# Side-chain swaps in a minibinder against a Streptomyces STAS domain-containing protein

The surface this minibinder covers on its target, a STAS domain-containing protein from Streptomyces, is part loop and part helix. The loops present acidic and aromatic side chains, while the helices mix aliphatic groups with polar and charged ones.

Target sequence: MEANNPRIPSSEAPRVSLHSTRRVYRAVNGYARVERAGSETPSTWFLRAAGEFDSDTVPCLREALGDARRDDAERILLDVSRVGFGDSTFLDALVEARRGPAGLVLVGPLPFQIRRLFEITGTLRLFPLVLLATDRGASGFV

Starting binder, 64 residues: SREEAKRRFNRFIELSYDYIMDPTRANKQKVIDHIREVAKVNPALARFLARLYLKVLADVKARR

Predicted starting complex, target first:
Amino acid sequence: MEANNPRIPSSEAPRVSLHSTRRVYRAVNGYARVERAGSETPSTWFLRAAGEFDSDTVPCLREALGDARRDDAERILLDVSRVGFGDSTFLDALVEARRGPAGLVLVGPLPFQIRRLFEITGTLRLFPLVLLATDRGASGFV
Amino acid sequence: SREEAKRRFNRFIELSYDYIMDPTRANKQKVIDHIREVAKVNPALARFLARLYLKVLADVKARR
């Protein structure tokens, strides 16, 4: 943004569009990403994590969770069903988010490796877990 | 390498689960031996595994 081309005055700021809330957080090495779904529900963040989360990639998840915190999200729905691998740094990021002010809820099913990680660390019950019905199942009945 | 670190982490999970579900001295030793092998090539990972091992021990103790 050039200094000589200011945006619309803040007293009449346009509404945030669905497109402007959608964002993708990518690991530099390309092995992981987190996507925020576009939404007109500003108090709830919908995130989907995919790929492999370790010390090199978990920063993209921490960035997404950090943005939700800075946005004062009341609820974070984090879909982990497409996570192929998570290590202790992945778990730490989730524990930190669970302890934060937003209500963190995981959306499953939990991949097998992630379920085992939670089981051996005693953290499985720490995370509220839901399975959301797909639109195809609910809306495909005609 | 990244793939080797993943394999070593997943192996730790497998061995730890086996120990939690069947807490024999032999299964405990398999976890310890694996951490020692990791320490030879990836000391940072071995430190993380050692910390997780303390949680595994606590879980085994709580089940007994």

All structures and outcomes here are computed rather than measured, so real binding may differ.

In the starting model, binder helix 1 runs from the target's loop residues Y31, E52 and D54, past F85, to its helical residues R116, L117 and I120. Binder helix 3 touches target S88 through its own L52. Each trial makes one swap in the best design so far.

## Trial 1: R2I

The R2I swap is predicted to hurt binding badly. Binder R2, at the start of helix 1, lies against target Y31 and forms salt bridges with target E52 and D54. Isoleucine has neither the reach nor the charge to do this, which may be why the variant cannot be placed on the target with confidence. R2 stays.

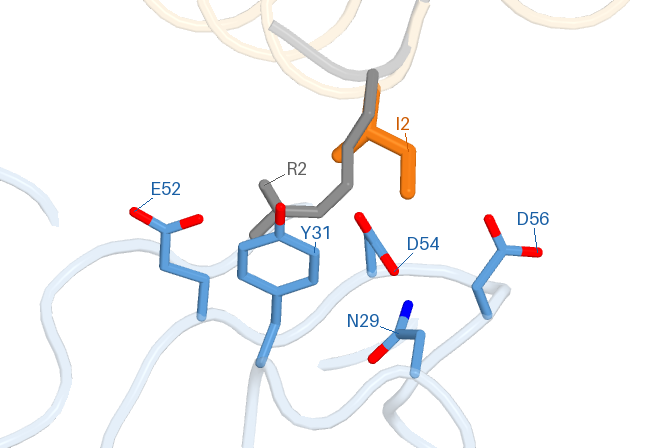
R2I laid onto the earlier pose, with the old side chain gray, the new one orange and target residues, including Y31, E52 and D54, blue. In every panel, a dashed line is a polar contact in that particular model; the text follows the consensus of the predictions, so the two can differ.

## Trial 2: F9Y

Putting F9Y into the best design so far greatly loosens its predicted grip. Binder F9, on helix 1, nestles among target F85, D87 and L117. Tyrosine adds only a hydroxyl, yet no reliable pose emerges. The site may lack the room or a hydrogen-bond partner for that polar group.

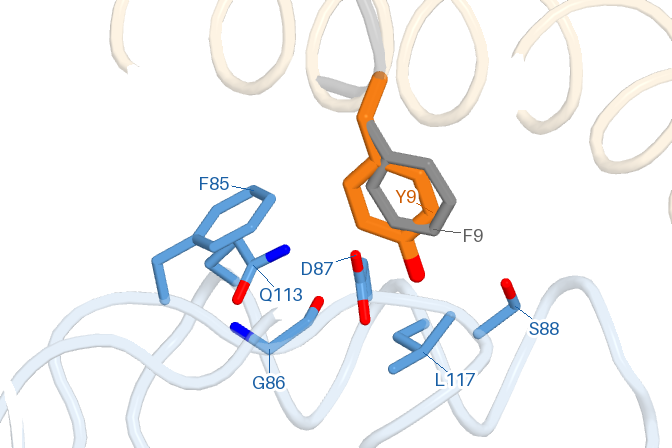
F9Y laid onto the earlier pose, near target F85, D87 and L117.

## Trial 3: K6Q

Predicted affinity for the K6Q variant drops sharply. Binder K6, on helix 1, rests against target E52 and F85 and pairs its charge with that glutamate. Glutamine is shorter and neutral, so the missing salt bridge is a likely cause, although the variant's placement is too uncertain to show new contacts.

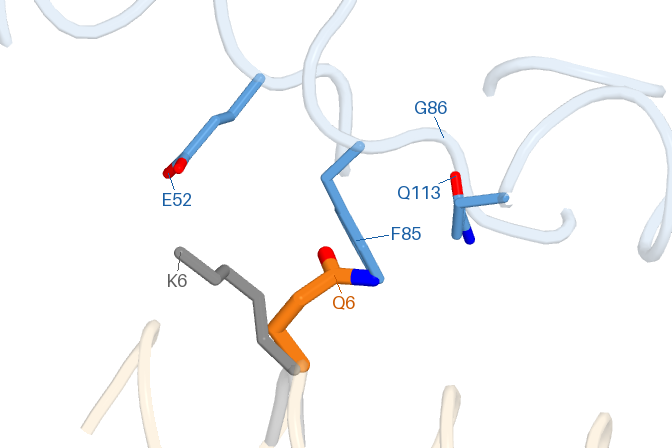
K6Q laid onto the earlier pose, near target E52 and F85.

## Trial 4: S16L

The S16L variant is expected to associate far less readily than the best design so far. Binder S16, further along helix 1, sits against target I120. Leucine might seem a natural partner for an isoleucine, but it yields no dependable pose, perhaps because the gap only fits a small side chain.

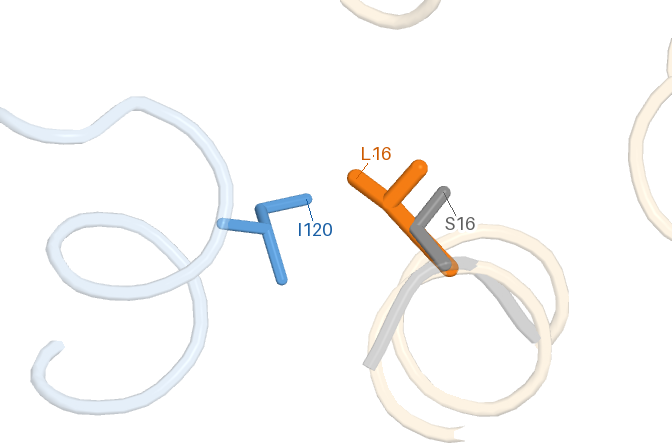
S16L laid onto the earlier pose, beside target I120.

## Trial 5: F9H

Against the best design so far, F9H comes out far worse in the prediction. The binder adopts a different pose: position 9 leaves target F85, D87 and L117, and the histidine instead hydrogen-bonds to the backbone of target L132 and touches target A133, T134 and A138. Its smaller, more polar ring probably suits the original hydrophobic site poorly, and new contacts elsewhere need not mean a better design.

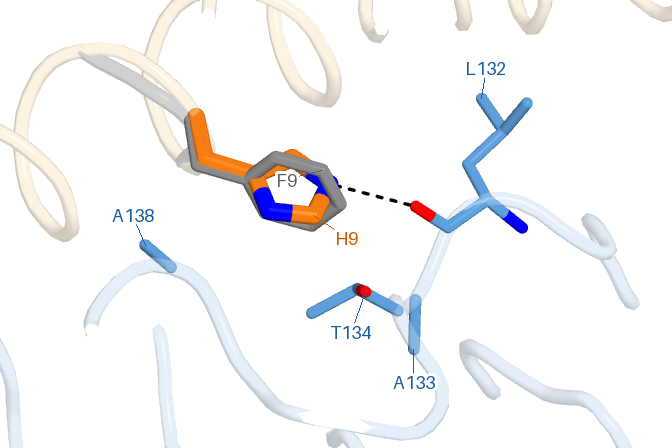
F9H with the old binder laid onto the new pose, near target L132, A133, T134 and A138.

## Trial 6: K55M

With K55M, the binder's modelled hold on the target is tighter. Binder K55, on helix 3, only grazes target I120 and T121, whereas methionine settles against T121. A flexible, uncharged chain plausibly covers the threonine's methyl group without the cost of partly burying a charge. K55M is carried forward.

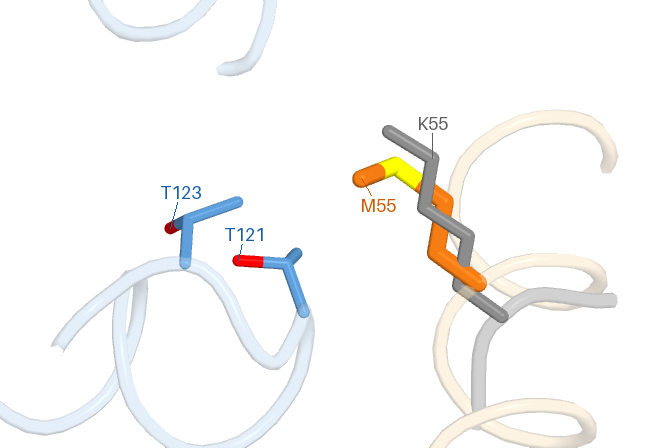
K55M beside target T121 and T123.

## Trial 7: F9A

The F9A swap is computed to hurt binding severely. Alanine removes the ring that meets target F85, D87 and L117, and no convincing complex results. A methyl group probably leaves too much of this site unfilled, so being nonpolar does not appear to be enough.

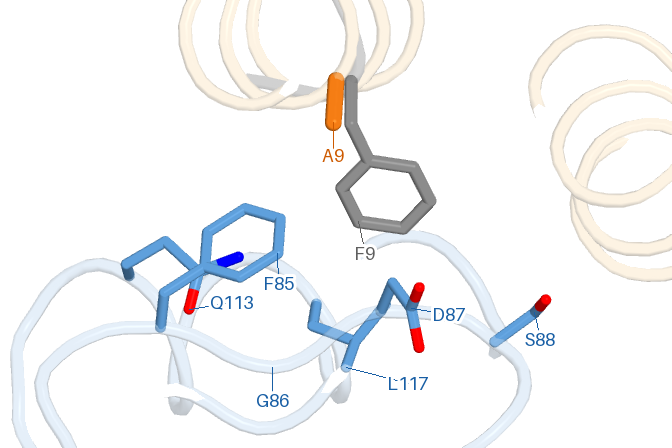
F9A near target F85, D87 and L117.

## Trial 8: K6N

Adding K6N to the best design so far loosens its predicted grip considerably. Asparagine still touches target F85, but a hydrogen bond replaces the salt bridge to target E52. A close approach of like charges, between binder E3 and target E52, also disappears without rescuing the variant. As with glutamine, a neutral amide seems a poor substitute for lysine's charge and reach.

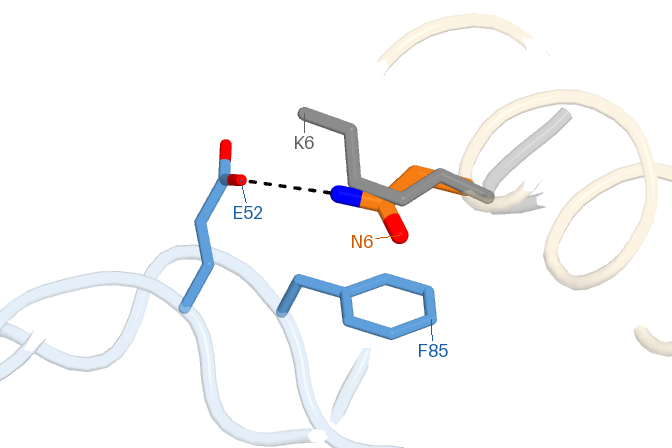
K6N beside target E52 and F85.

## Trial 9: I13L

Predicted affinity for the I13L variant stays about the same. In the best design so far, binder I13 on helix 1 contacts target Q113, R116, L117 and I120, and leucine meets the same residues. The site appears to accept different branching when size and hydrophobicity are preserved. With no clear gain, I13 stays.

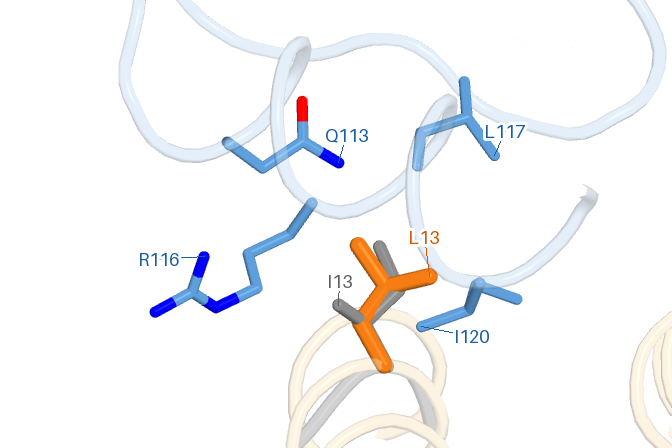
I13L among target Q113, R116, L117 and I120.

## Trial 10: R2Y

The R2Y variant is expected to associate much less readily than the best design so far. There, binder R2 leans on target Y31 and forms a salt bridge with target E52. Tyrosine could in principle stack with the target's ring, but no trustworthy pose appears. Taken with R2I, this suggests that the acidic loop calls for a positive charge.

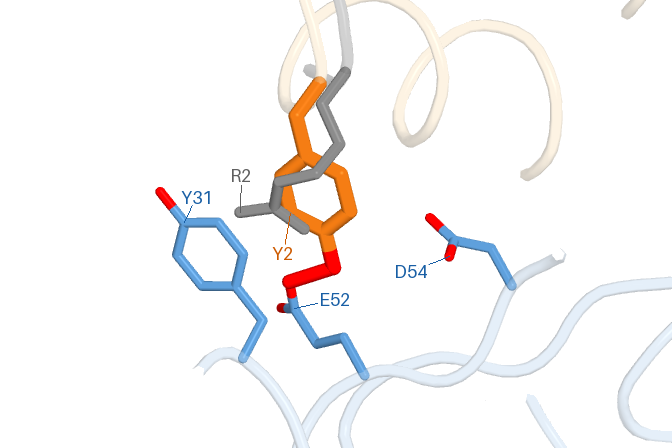
R2Y near target Y31, E52 and D54.

## Trial 11: K6F

Compared with the best design so far, K6F is predicted to be far worse. Phenylalanine offers target F85 an aromatic partner but cannot replace lysine's salt bridge to target E52, and the binder's position becomes uncertain. The amides and the ring tried here all lack positive charge, which is the simplest explanation for their shared outcome.

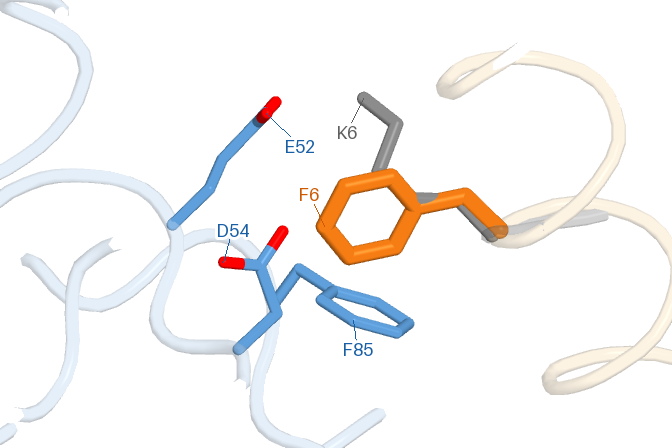
K6F laid onto the earlier pose, near target E52, D54 and F85.

## Trial 12: V56I

With V56I, the modelled hold is looser. Binder position 56, on helix 3, touches target I120 before and after the swap, but its neighbours lose contacts. Binder R51 gives up its salt bridge to target D92, binder L52 leaves target S88, and binder M55 leaves target T121. The extra carbon may prop helix 3 away from the surface. V56 stays.

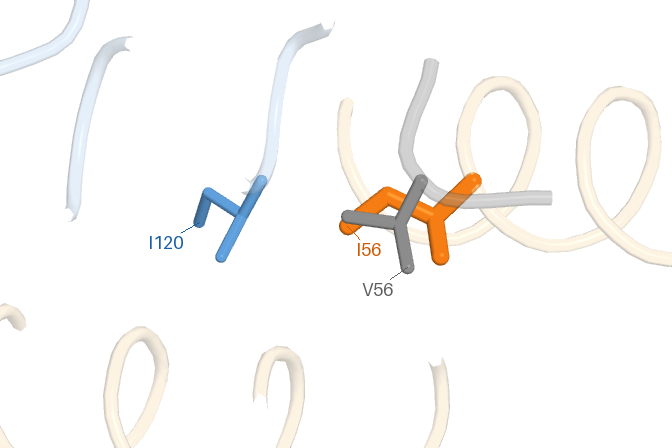
V56I beside target I120.

## Trial 13: S16T

The S16T swap is predicted to hurt binding greatly. Threonine keeps serine's contact with target I120, but binder R51, L52 and V56 part from target D92, S88 and I120, respectively. An added methyl on helix 1 thus seems to disturb the seating of helix 3. Together with S16L, this points to very little spare room.

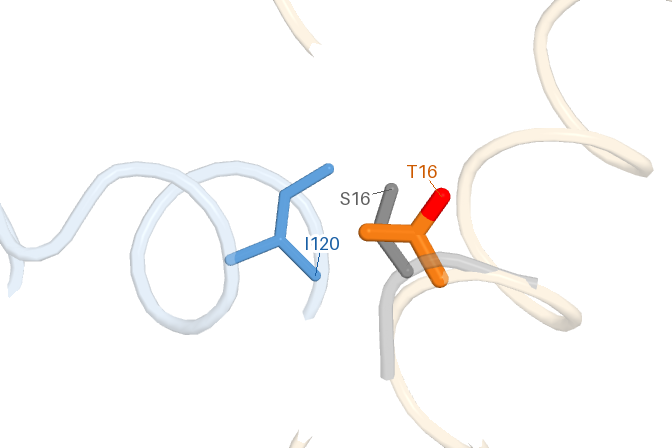
S16T beside target I120.

## Trial 14: I13Y

Introducing I13Y into the best design so far sharply weakens its computed grip. Isoleucine fits among target Q113, R116, L117 and I120, while the tyrosine variant has no well-defined placement. Since leucine is tolerated, the ring's bulk or its hydroxyl is the probable problem.

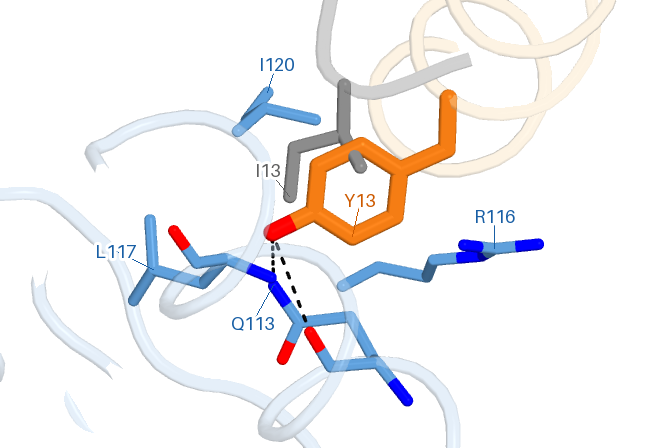
I13Y near target Q113, R116, L117 and I120.

## Trial 15: M55H

Predicted affinity for the M55H variant falls steeply. Histidine touches target T121 just as methionine does, so the contacts do not explain the loss. A preference for a flexible, nonpolar side chain would fit methionine ranking above both histidine and lysine. M55 stays.

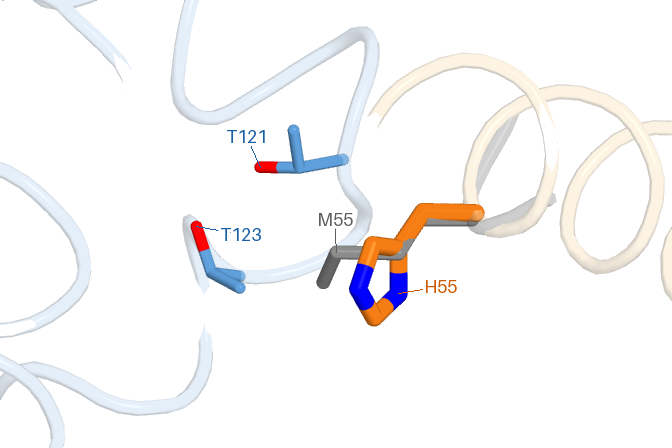
M55H beside target T121 and T123.

## Trial 16: D59V

The D59V variant is expected to associate more readily than the best design so far. Binder D59, on helix 3, only brushes target E119, I120, T121 and G122, whereas valine rests against T121. The gain may come from added nonpolar contact, from removing a negative charge near target E119, or from both. D59V is carried forward.

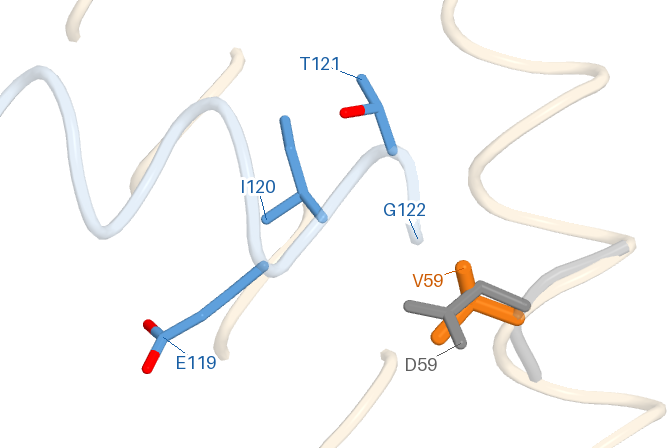
D59V near target E119, I120, T121 and G122.

## The design with K55M and D59V

The best design overall carries K55M and D59V. It is predicted to bind far better than the start, and its interface is modelled with confidence.

Final sequence: SREEAKRRFNRFIELSYDYIMDPTRANKQKVIDHIREVAKVNPALARFLARLYLMVLAVVKARR

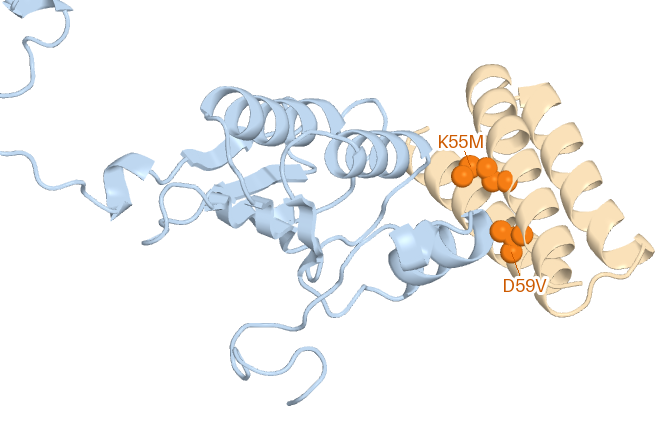
The whole final complex, with the target pale blue, the binder pale orange and the K55M and D59V side chains as orange spheres.

## What this target wants from a binder

Along binder helix 1, the predictions favor long, positively charged side chains at positions 2 and 6, facing the acidic loop around target E52. They favor phenylalanine at binder position 9, against target F85 and L117, and isoleucine or leucine at 13. At binder position 16, beside target I120, small serine does best among the residues tried. Binder F12, Y17 and I20 also surround target I120, and binder N10 hydrogen-bonds to target Q113, though no swap tests these positions.

On binder helix 3, the predictions favor nonpolar side chains facing target T121, namely methionine at 55 and valine at 59. Valine at binder position 56 appears to let this helix sit close enough for its R51 to pair with target D92.

The swaps to avoid, as far as these models show, are those that neutralize binder positions 2 or 6, shrink or add polarity to the ring at 9, put tyrosine at 13, enlarge 16 or 56 by even one carbon, or place lysine or histidine at 55 or aspartate at 59.